A binder for this site has to cover exposed methionines and other nonpolar side chains on a set of β-strands, while also accommodating the acidic and basic residues around them. Burying the nonpolar surface can pay, but stranding a charge in the process is costly. The target is a helix-turn-helix DNA binding domain protein from unclassified Zierdtviridae, possibly just one domain of it.

Target sequence: MATTAALDARMADLTATADKYGWTVTRMGRMLLCERDGDHIGIDVSASTGTVTTATRERAGSGGYRTALTRCERDDVTGKPVPKLDTVRGWLAERR

The starting design is a helical minibinder of 90 residues: SENENLAEELIRLIDEILENGAEINEFILFRALKILQKLIEKAKSKDALDTLKELAEAVKKILEDDFSDDDVKRFVKLIKKYAKKIFKSA

A model of the two together, with the target as the first chain:
């Protein structure tokens, strides 16, 4: 079976980042839910590898519009896989 | 109130679940469960508590890909019932 050590380490790392920037964090199974001033970010993490597999952001006042990173997301300019972890960290670090 | 704000958000999320069916983003399902857990902790009547628990179970069935047409019909009835109770609770 897949180990949970990588998942737990990733969750702790993302939780610490979210806490640093003022997000309220809830872990719901394999998803980390972050809430701040009506903004919502959901981060899905692989239980076996600890990688970010998908992520979704909904900003306050957007009327429910969402930005999503899918499992196979690629950068339109470089053609390389989107660095999902770095992208999510950027979302968490955005100014309020 | 905070309960009224949570209930309004829950109804919006549930409406989205019903509109999107099999294509629903799990992000929405997990957000609904979080709100349901908060409302369950705050429930003041057995009838409200029982209704909230049934809603949470239905959302869990959707997450587990174990949601039938009969479950959809029951889910719609629960939402209508719950909406009336939320807006009457102090």
């Amino acid at each position: 079976m897949a180990t949970t050590a990588a998942l737990d380490a990733r969750m702790a790392d993302l939780t610490a980042t979210a806490d640093k920037y003022g997000w309220t964090v809830t872990r719901m199974g394999r998803m980390l839910l972050c809430e701040r001033d009506g903004d919502h970010i959901g981060i899905d993490v692989s239980a076996s590898t600890g990688t970010v597999t998908t992520a979704t952001r909904e900003r306050a006042g957007s009327g429910g519009y969402r930005t999503a990173l899918t499992r196979c997301e690629r950068d339109d300019v470089t053609g390389k896989p989107v660095p999902k972890l770095d992208t999510v960290r950027g979302w968490l670090a955005e100014r309020r | 109130s905070e309960n009224e704000n949570l209930a309004e958000e829950l109804i919006r999320l549930i409406d989205e679940i019903l509109e999107n069916g099999a294509e629903i983003n799990e992000f929405i399902l997990f957000r609904a469960l979080k709100i349901l857990q908060k409302l369950i902790e705050k429930a003041k009547s057995k009838d409200a508590l029982d209704t909230l628990k049934e809603l949470a179970e239905a959302v869990k069935k959707i997450l587990e890909d174990d949601f039938s047409d009969d479950d959809v019909k029951r889910f719609v009835k629960l939402i209508k019932k719950y909406a009336k109770k939320i807006f009457k609770s102090a």

Every structure and every effect on binding described here comes from computation, with no experimental measurement behind it. Each round edits the working design, the best so far, and is compared with it.

Round 1 makes F27T in the binder's second helix. The starting design has no reliable placement on the target, so F27 has no known partners. Predicted binding is weaker. The variant is not reliably placed either, which leaves the reason open, and the edit is dropped.

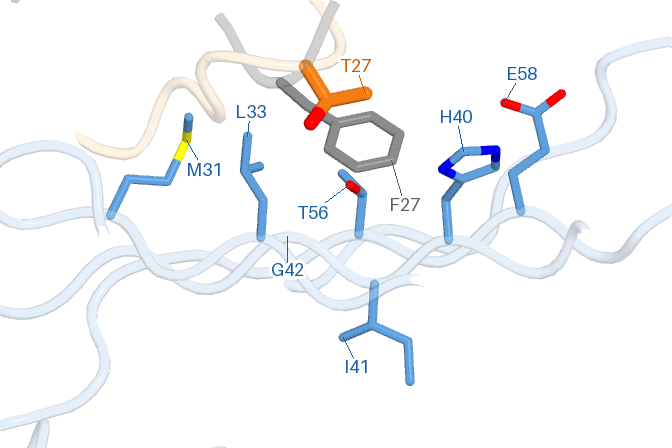
F27T near target M31, L33, H40 and T56, with the old side chain gray, the new one orange and target residues blue. Each close-up shows one of several predicted models, with close polar atoms joined by dashes; a bond that most other predictions lack is treated as absent in the text.

Round 2 tries F30K+K34R on the same helix, again with no established contacts for the old residues. Predicted affinity decreases. A charge replaces an aromatic ring, but without a credible complex neither edit can be blamed.

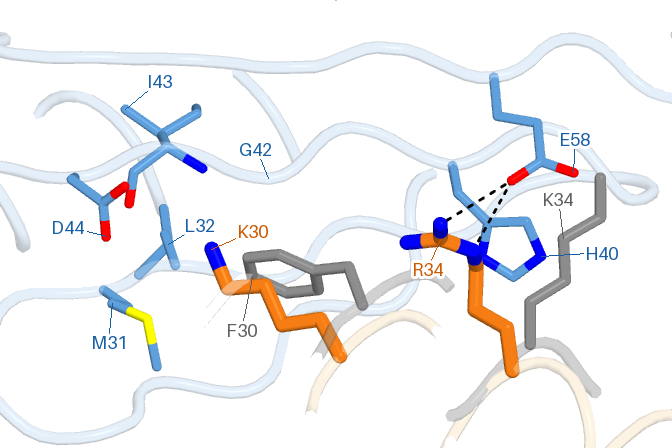
F30K+K34R with target M31, H40 and D44, the old binder overlaid on the new pose.

Round 3 combines N25Q, in the loop before the second helix, with F27Q+L33E, at positions whose partners are still unknown. The set is predicted to impair binding. Two hydrophobic side chains become polar, though the docking remains too uncertain to explain the loss.

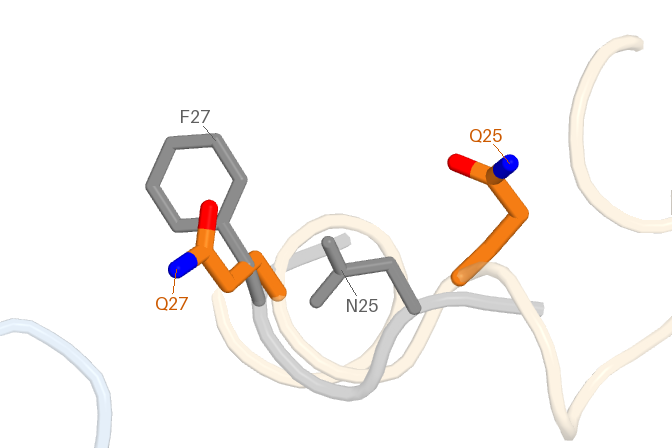
N25Q+F27Q, with the old binder overlaid on the new pose and no target residue near enough to draw.

In round 4, E16D+Q37Y changes the first and second helices, where no contacts can yet be assigned. The result is a predicted loss. No dependable pose emerges to interpret it, and the starting sequence remains the working design.

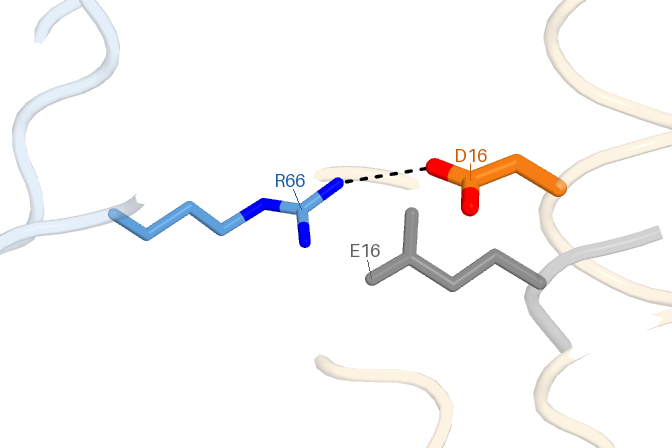
E16D beside target R66.

Round 5 reverses a charge on the second helix with E26K; the glutamate has no defined partner. Predicted affinity increases, and the edit is carried forward. The binder now has a credible pose, in which K26 forms a salt bridge with target D44, hydrogen-bonds to target T54 and rests against target M31, although target R30 is close. Removing an acid that would repel D44 is a likely reason for the gain.

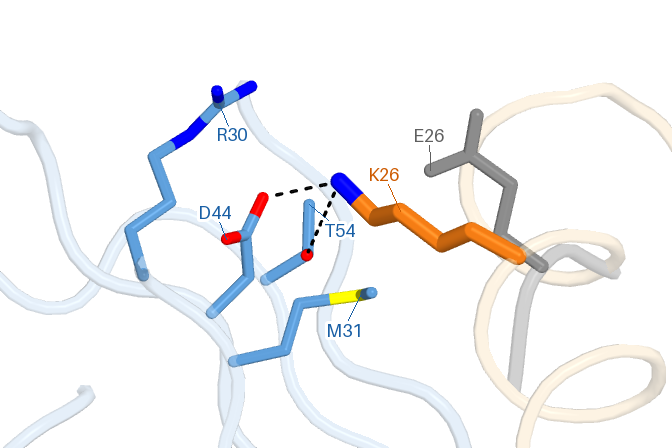
E26K with target R30, M31, D44 and T54.

Round 6 makes R12Y+E23D+R31Y. Binder R12, on the first helix, and R31, on the second, both pair with target E58 near target R66. R31 also contacts target L33 and hydrogen-bonds to target H40, while loop residue E23 touches target T54. Predicted binding is much weaker, and the pose becomes unreliable. Taking both positive partners from E58 is a plausible cause, but the edits are not separated.

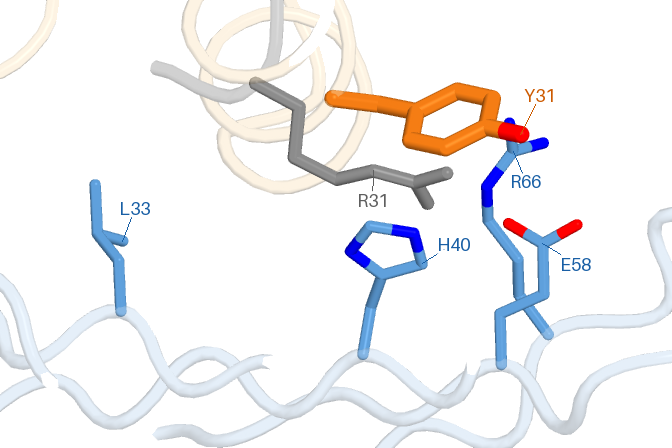
R31Y with target L33, H40, E58 and R66.

Round 7 tests E9T+K34Y. Binder E9 only grazes target H40, whereas K34 hydrogen-bonds to target T26, lies against target L33 and pairs with target E35. The pair is predicted to diminish binding. T9 makes no lasting contact and Y34 keeps only L33, so the loss of the lysine's polar interactions may be responsible.

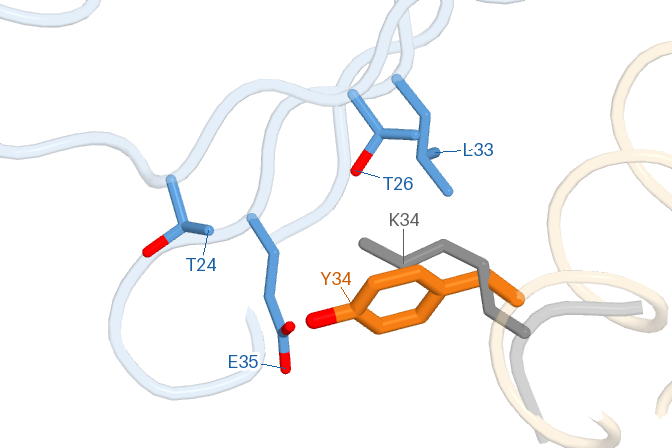
K34Y with target T24, T26, L33 and E35.

Round 8 makes R12H alone, replacing one of the arginines that pair with target E58. Predicted affinity decreases. H12 has no steady contact, probably because histidine is too short and too rarely charged to maintain the salt bridge.

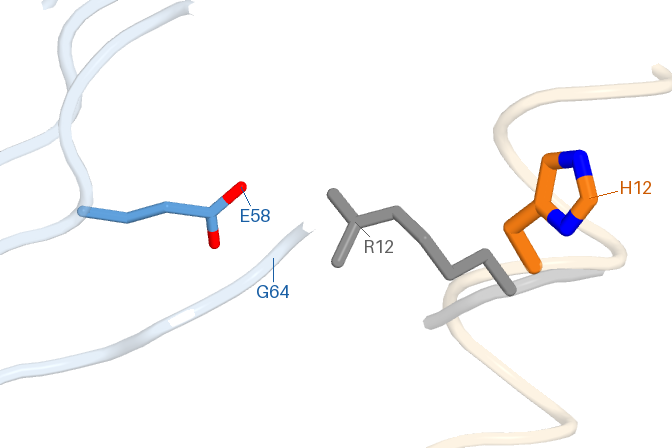
R12H with target E58 and G64.

In round 9, E23L replaces the loop glutamate that touches target T54. This gives a predicted loss. L23 finds no stable partner, and binder K26 loses its links to target D44 and T54, although binder K38 gains a salt bridge with target E35. The effect may be indirect, through the seating of the neighboring helix.

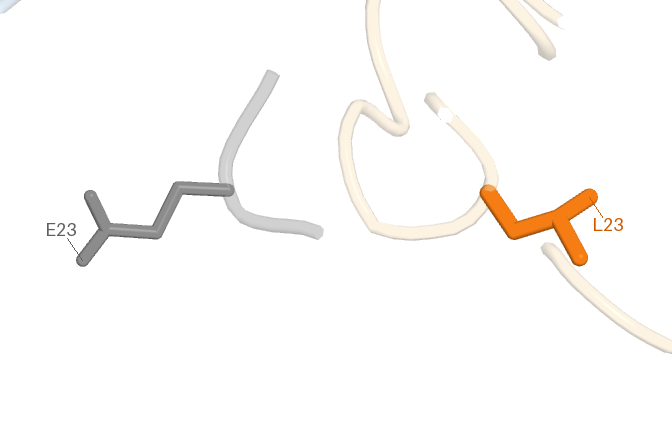
E23L, with the old binder overlaid on the new pose and no target residue in range.

Round 10 tries E23A+I24V+K34R. In the binder's loop, E23 touches target T54 and I24 touches target T56 and A68, while K34 engages target T26, L33 and E35. Predicted binding is about the same, and the working design stands. Both loop positions lose contact, but R34 reproduces the lysine's interactions and binder K38 picks up target E35. The loop contacts appear dispensable in this combination.

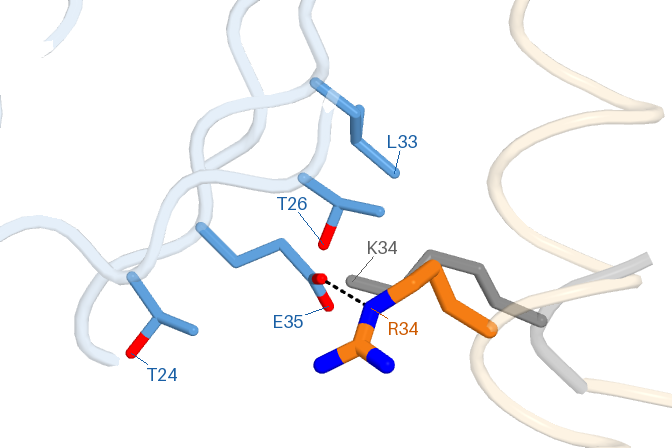
K34R with target T24, T26, L33 and E35.

Round 11 makes E23R+K26Y+K34R, changing the same E23 and K34 along with the lysine that pairs with target D44. Predicted affinity is essentially unchanged, so the set is not kept. R23 has no lasting contact and R34 again stands in for lysine. Y26 lies against target M31 and hydrogen-bonds to the backbone of target G42, I43 and D44, while binder F27 shifts toward target L33, H40 and I41. These contacts may make up for the missing salt bridge.

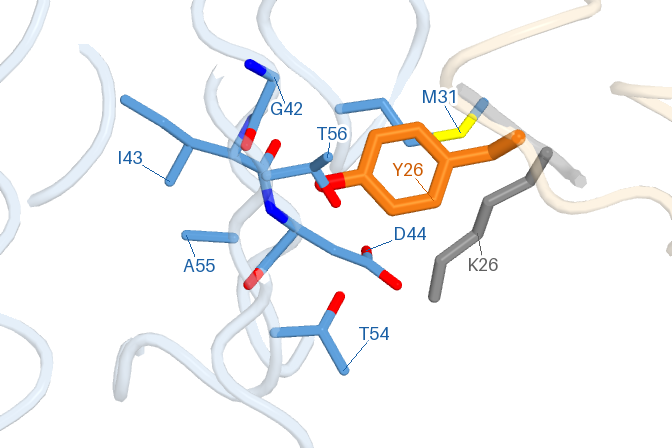
K26Y with target M31, G42, I43 and D44.

Round 12 tests F27M+I28L+L33M in the second helix. Binder F27 spreads over target M31, G42 to D44 and T54 to T56; binder I28 touches target R66, and binder L33 touches target M28. The edits are predicted to impair binding. L28 and M33 keep their partners, but the pose shifts, M27 lies on target H40 to G42 and T56, and binder R12 parts from target E58. A flexible methionine may cover the strands less well than a flat ring, though that edit is not isolated.

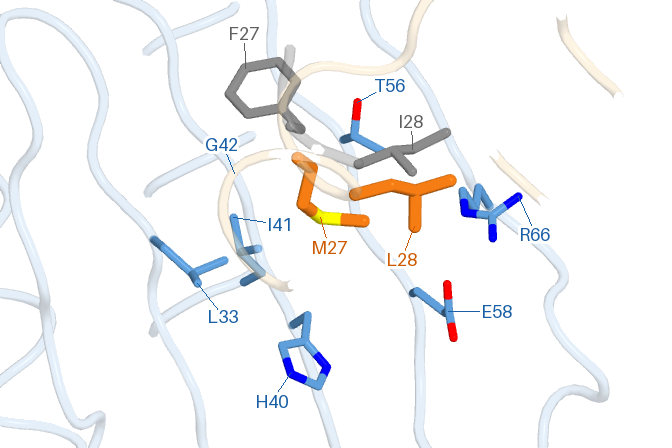
F27M+I28L with target H40, G42, T56 and R66.

Round 13 makes F30L+K34R+L63Q. Binder F30 lies across target T26, M28 and M31 to L33, K34 engages target T26, L33 and E35, and L63, on the third helix, touches target M28. Predicted binding is much stronger, and all three edits enter the working design. L30 fits against target M28, M31 and L33, while Q63 hydrogen-bonds with target R30, including its backbone. R34 holds target T26 and L33, and binder K38 takes over target E35. Binder N25 and V59 gain target T56 and M28 respectively, although binder R12 loses target E58. Since K34R also appears in neutral sets, the smaller leucine and the polar glutamine are likelier contributors, but the credit cannot be divided.

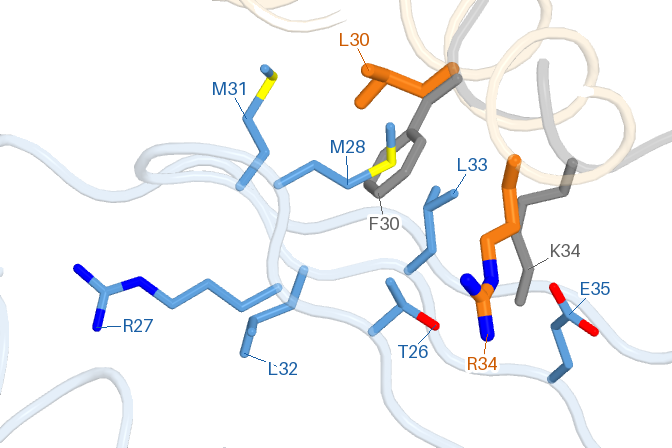
F30L+K34R with target T26, M28, M31, L33 and E35.

Round 14 tries E16Y+I28V+Q37M. Binder E16 forms a salt bridge with target R66, I28 leans on that same arginine, and Q37 brushes target T26. A large predicted loss follows, with no trustworthy pose. Altering both the charge pairing and the packing around R66 could account for it.

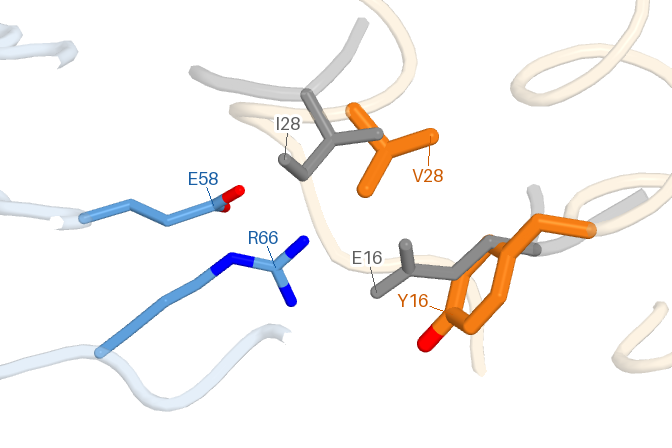
E16Y+I28V with target E58 and R66, the variant overlaid on the earlier pose.

Round 15 makes K60D+E64S. Binder K60, on the third helix, has no steady partner, and E64, in the following loop, pairs with target R30. The edits are predicted to boost binding, and both are kept. D60 touches target M1, S64 makes no lasting contact, and binder F27 gains target L33, H40 and I41 as binder K26 leaves target D44. With two salt bridges gone, the contacts do not readily explain the gain.

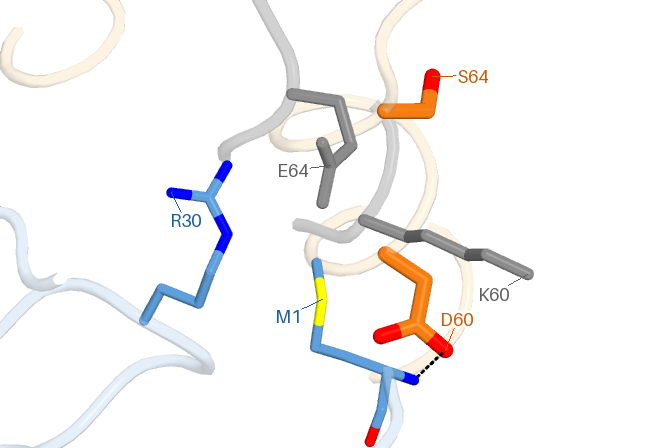
K60D+E64S with target M1 and R30.

Round 16 tests A43T+Q63L+D65G. Binder A43 and D65 make no steady contact with the target, while Q63 hydrogen-bonds to the backbone of target M28 and R30 and rests on target G29. Predicted affinity decreases sharply, and the pose is no longer reliable. A leucine side chain cannot form such hydrogen bonds, but the other edits could also disturb the binder's fold.

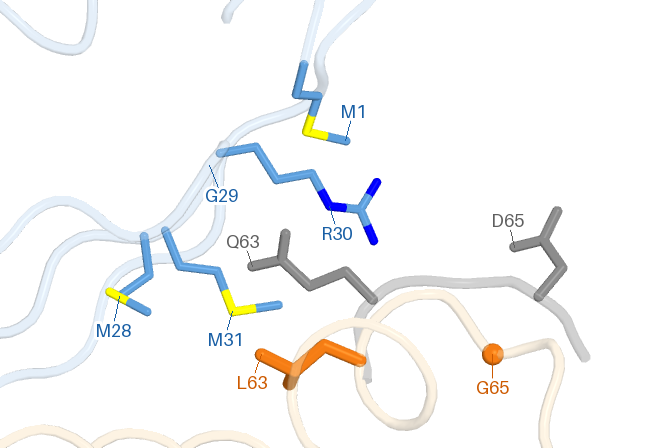
Q63L+D65G with target M28, G29, R30 and M31.

The best design overall is the one from round 15, carrying E26K+F30L+K34R+K60D+L63Q+E64S. It has a confidently modelled interface and much stronger predicted binding than the start.

Final sequence: SENENLAEELIRLIDEILENGAEINKFILLRALRILQKLIEKAKSKDALDTLKELAEAVDKIQSDDFSDDDVKRFVKLIKKYAKKIFKSA

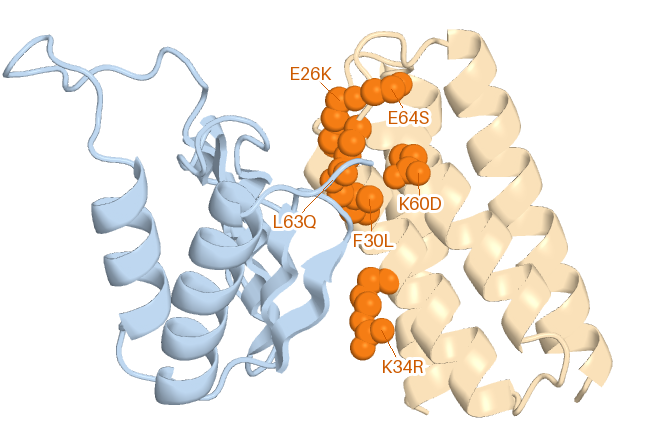
The final complex, with the target pale blue, the binder pale orange and side chains that differ from the start as orange spheres.

The predictions favor a helix laid across the target's strands with a nonpolar center. Binder F27 supplies a flat ring over target M31, L33, H40 to G42 and T56, and aliphatic L30, L33 and V59 gather around target M28. Around that center they favor matched polar groups: arginines at binder 12 and 31 for target E58, glutamate at 16 with isoleucine at 28 for target R66, a long basic residue at 34 for target T26 and L33, and lysine at 38 for target E35. Binder N25 hydrogen-bonds to target T56, and glutamine at 63 suits the backbone around target M28 to R30. At binder 26, lysine is preferred to glutamate, although its salt bridge does not persist.

The changes to avoid, by these predictions, are replacing F27, stripping the charged partners from target E58 or R66, putting tyrosine at binder 34, and putting leucine at binder 23 or back at 63. Much of this rests on combined edits, so the overall pattern is better supported than any one position.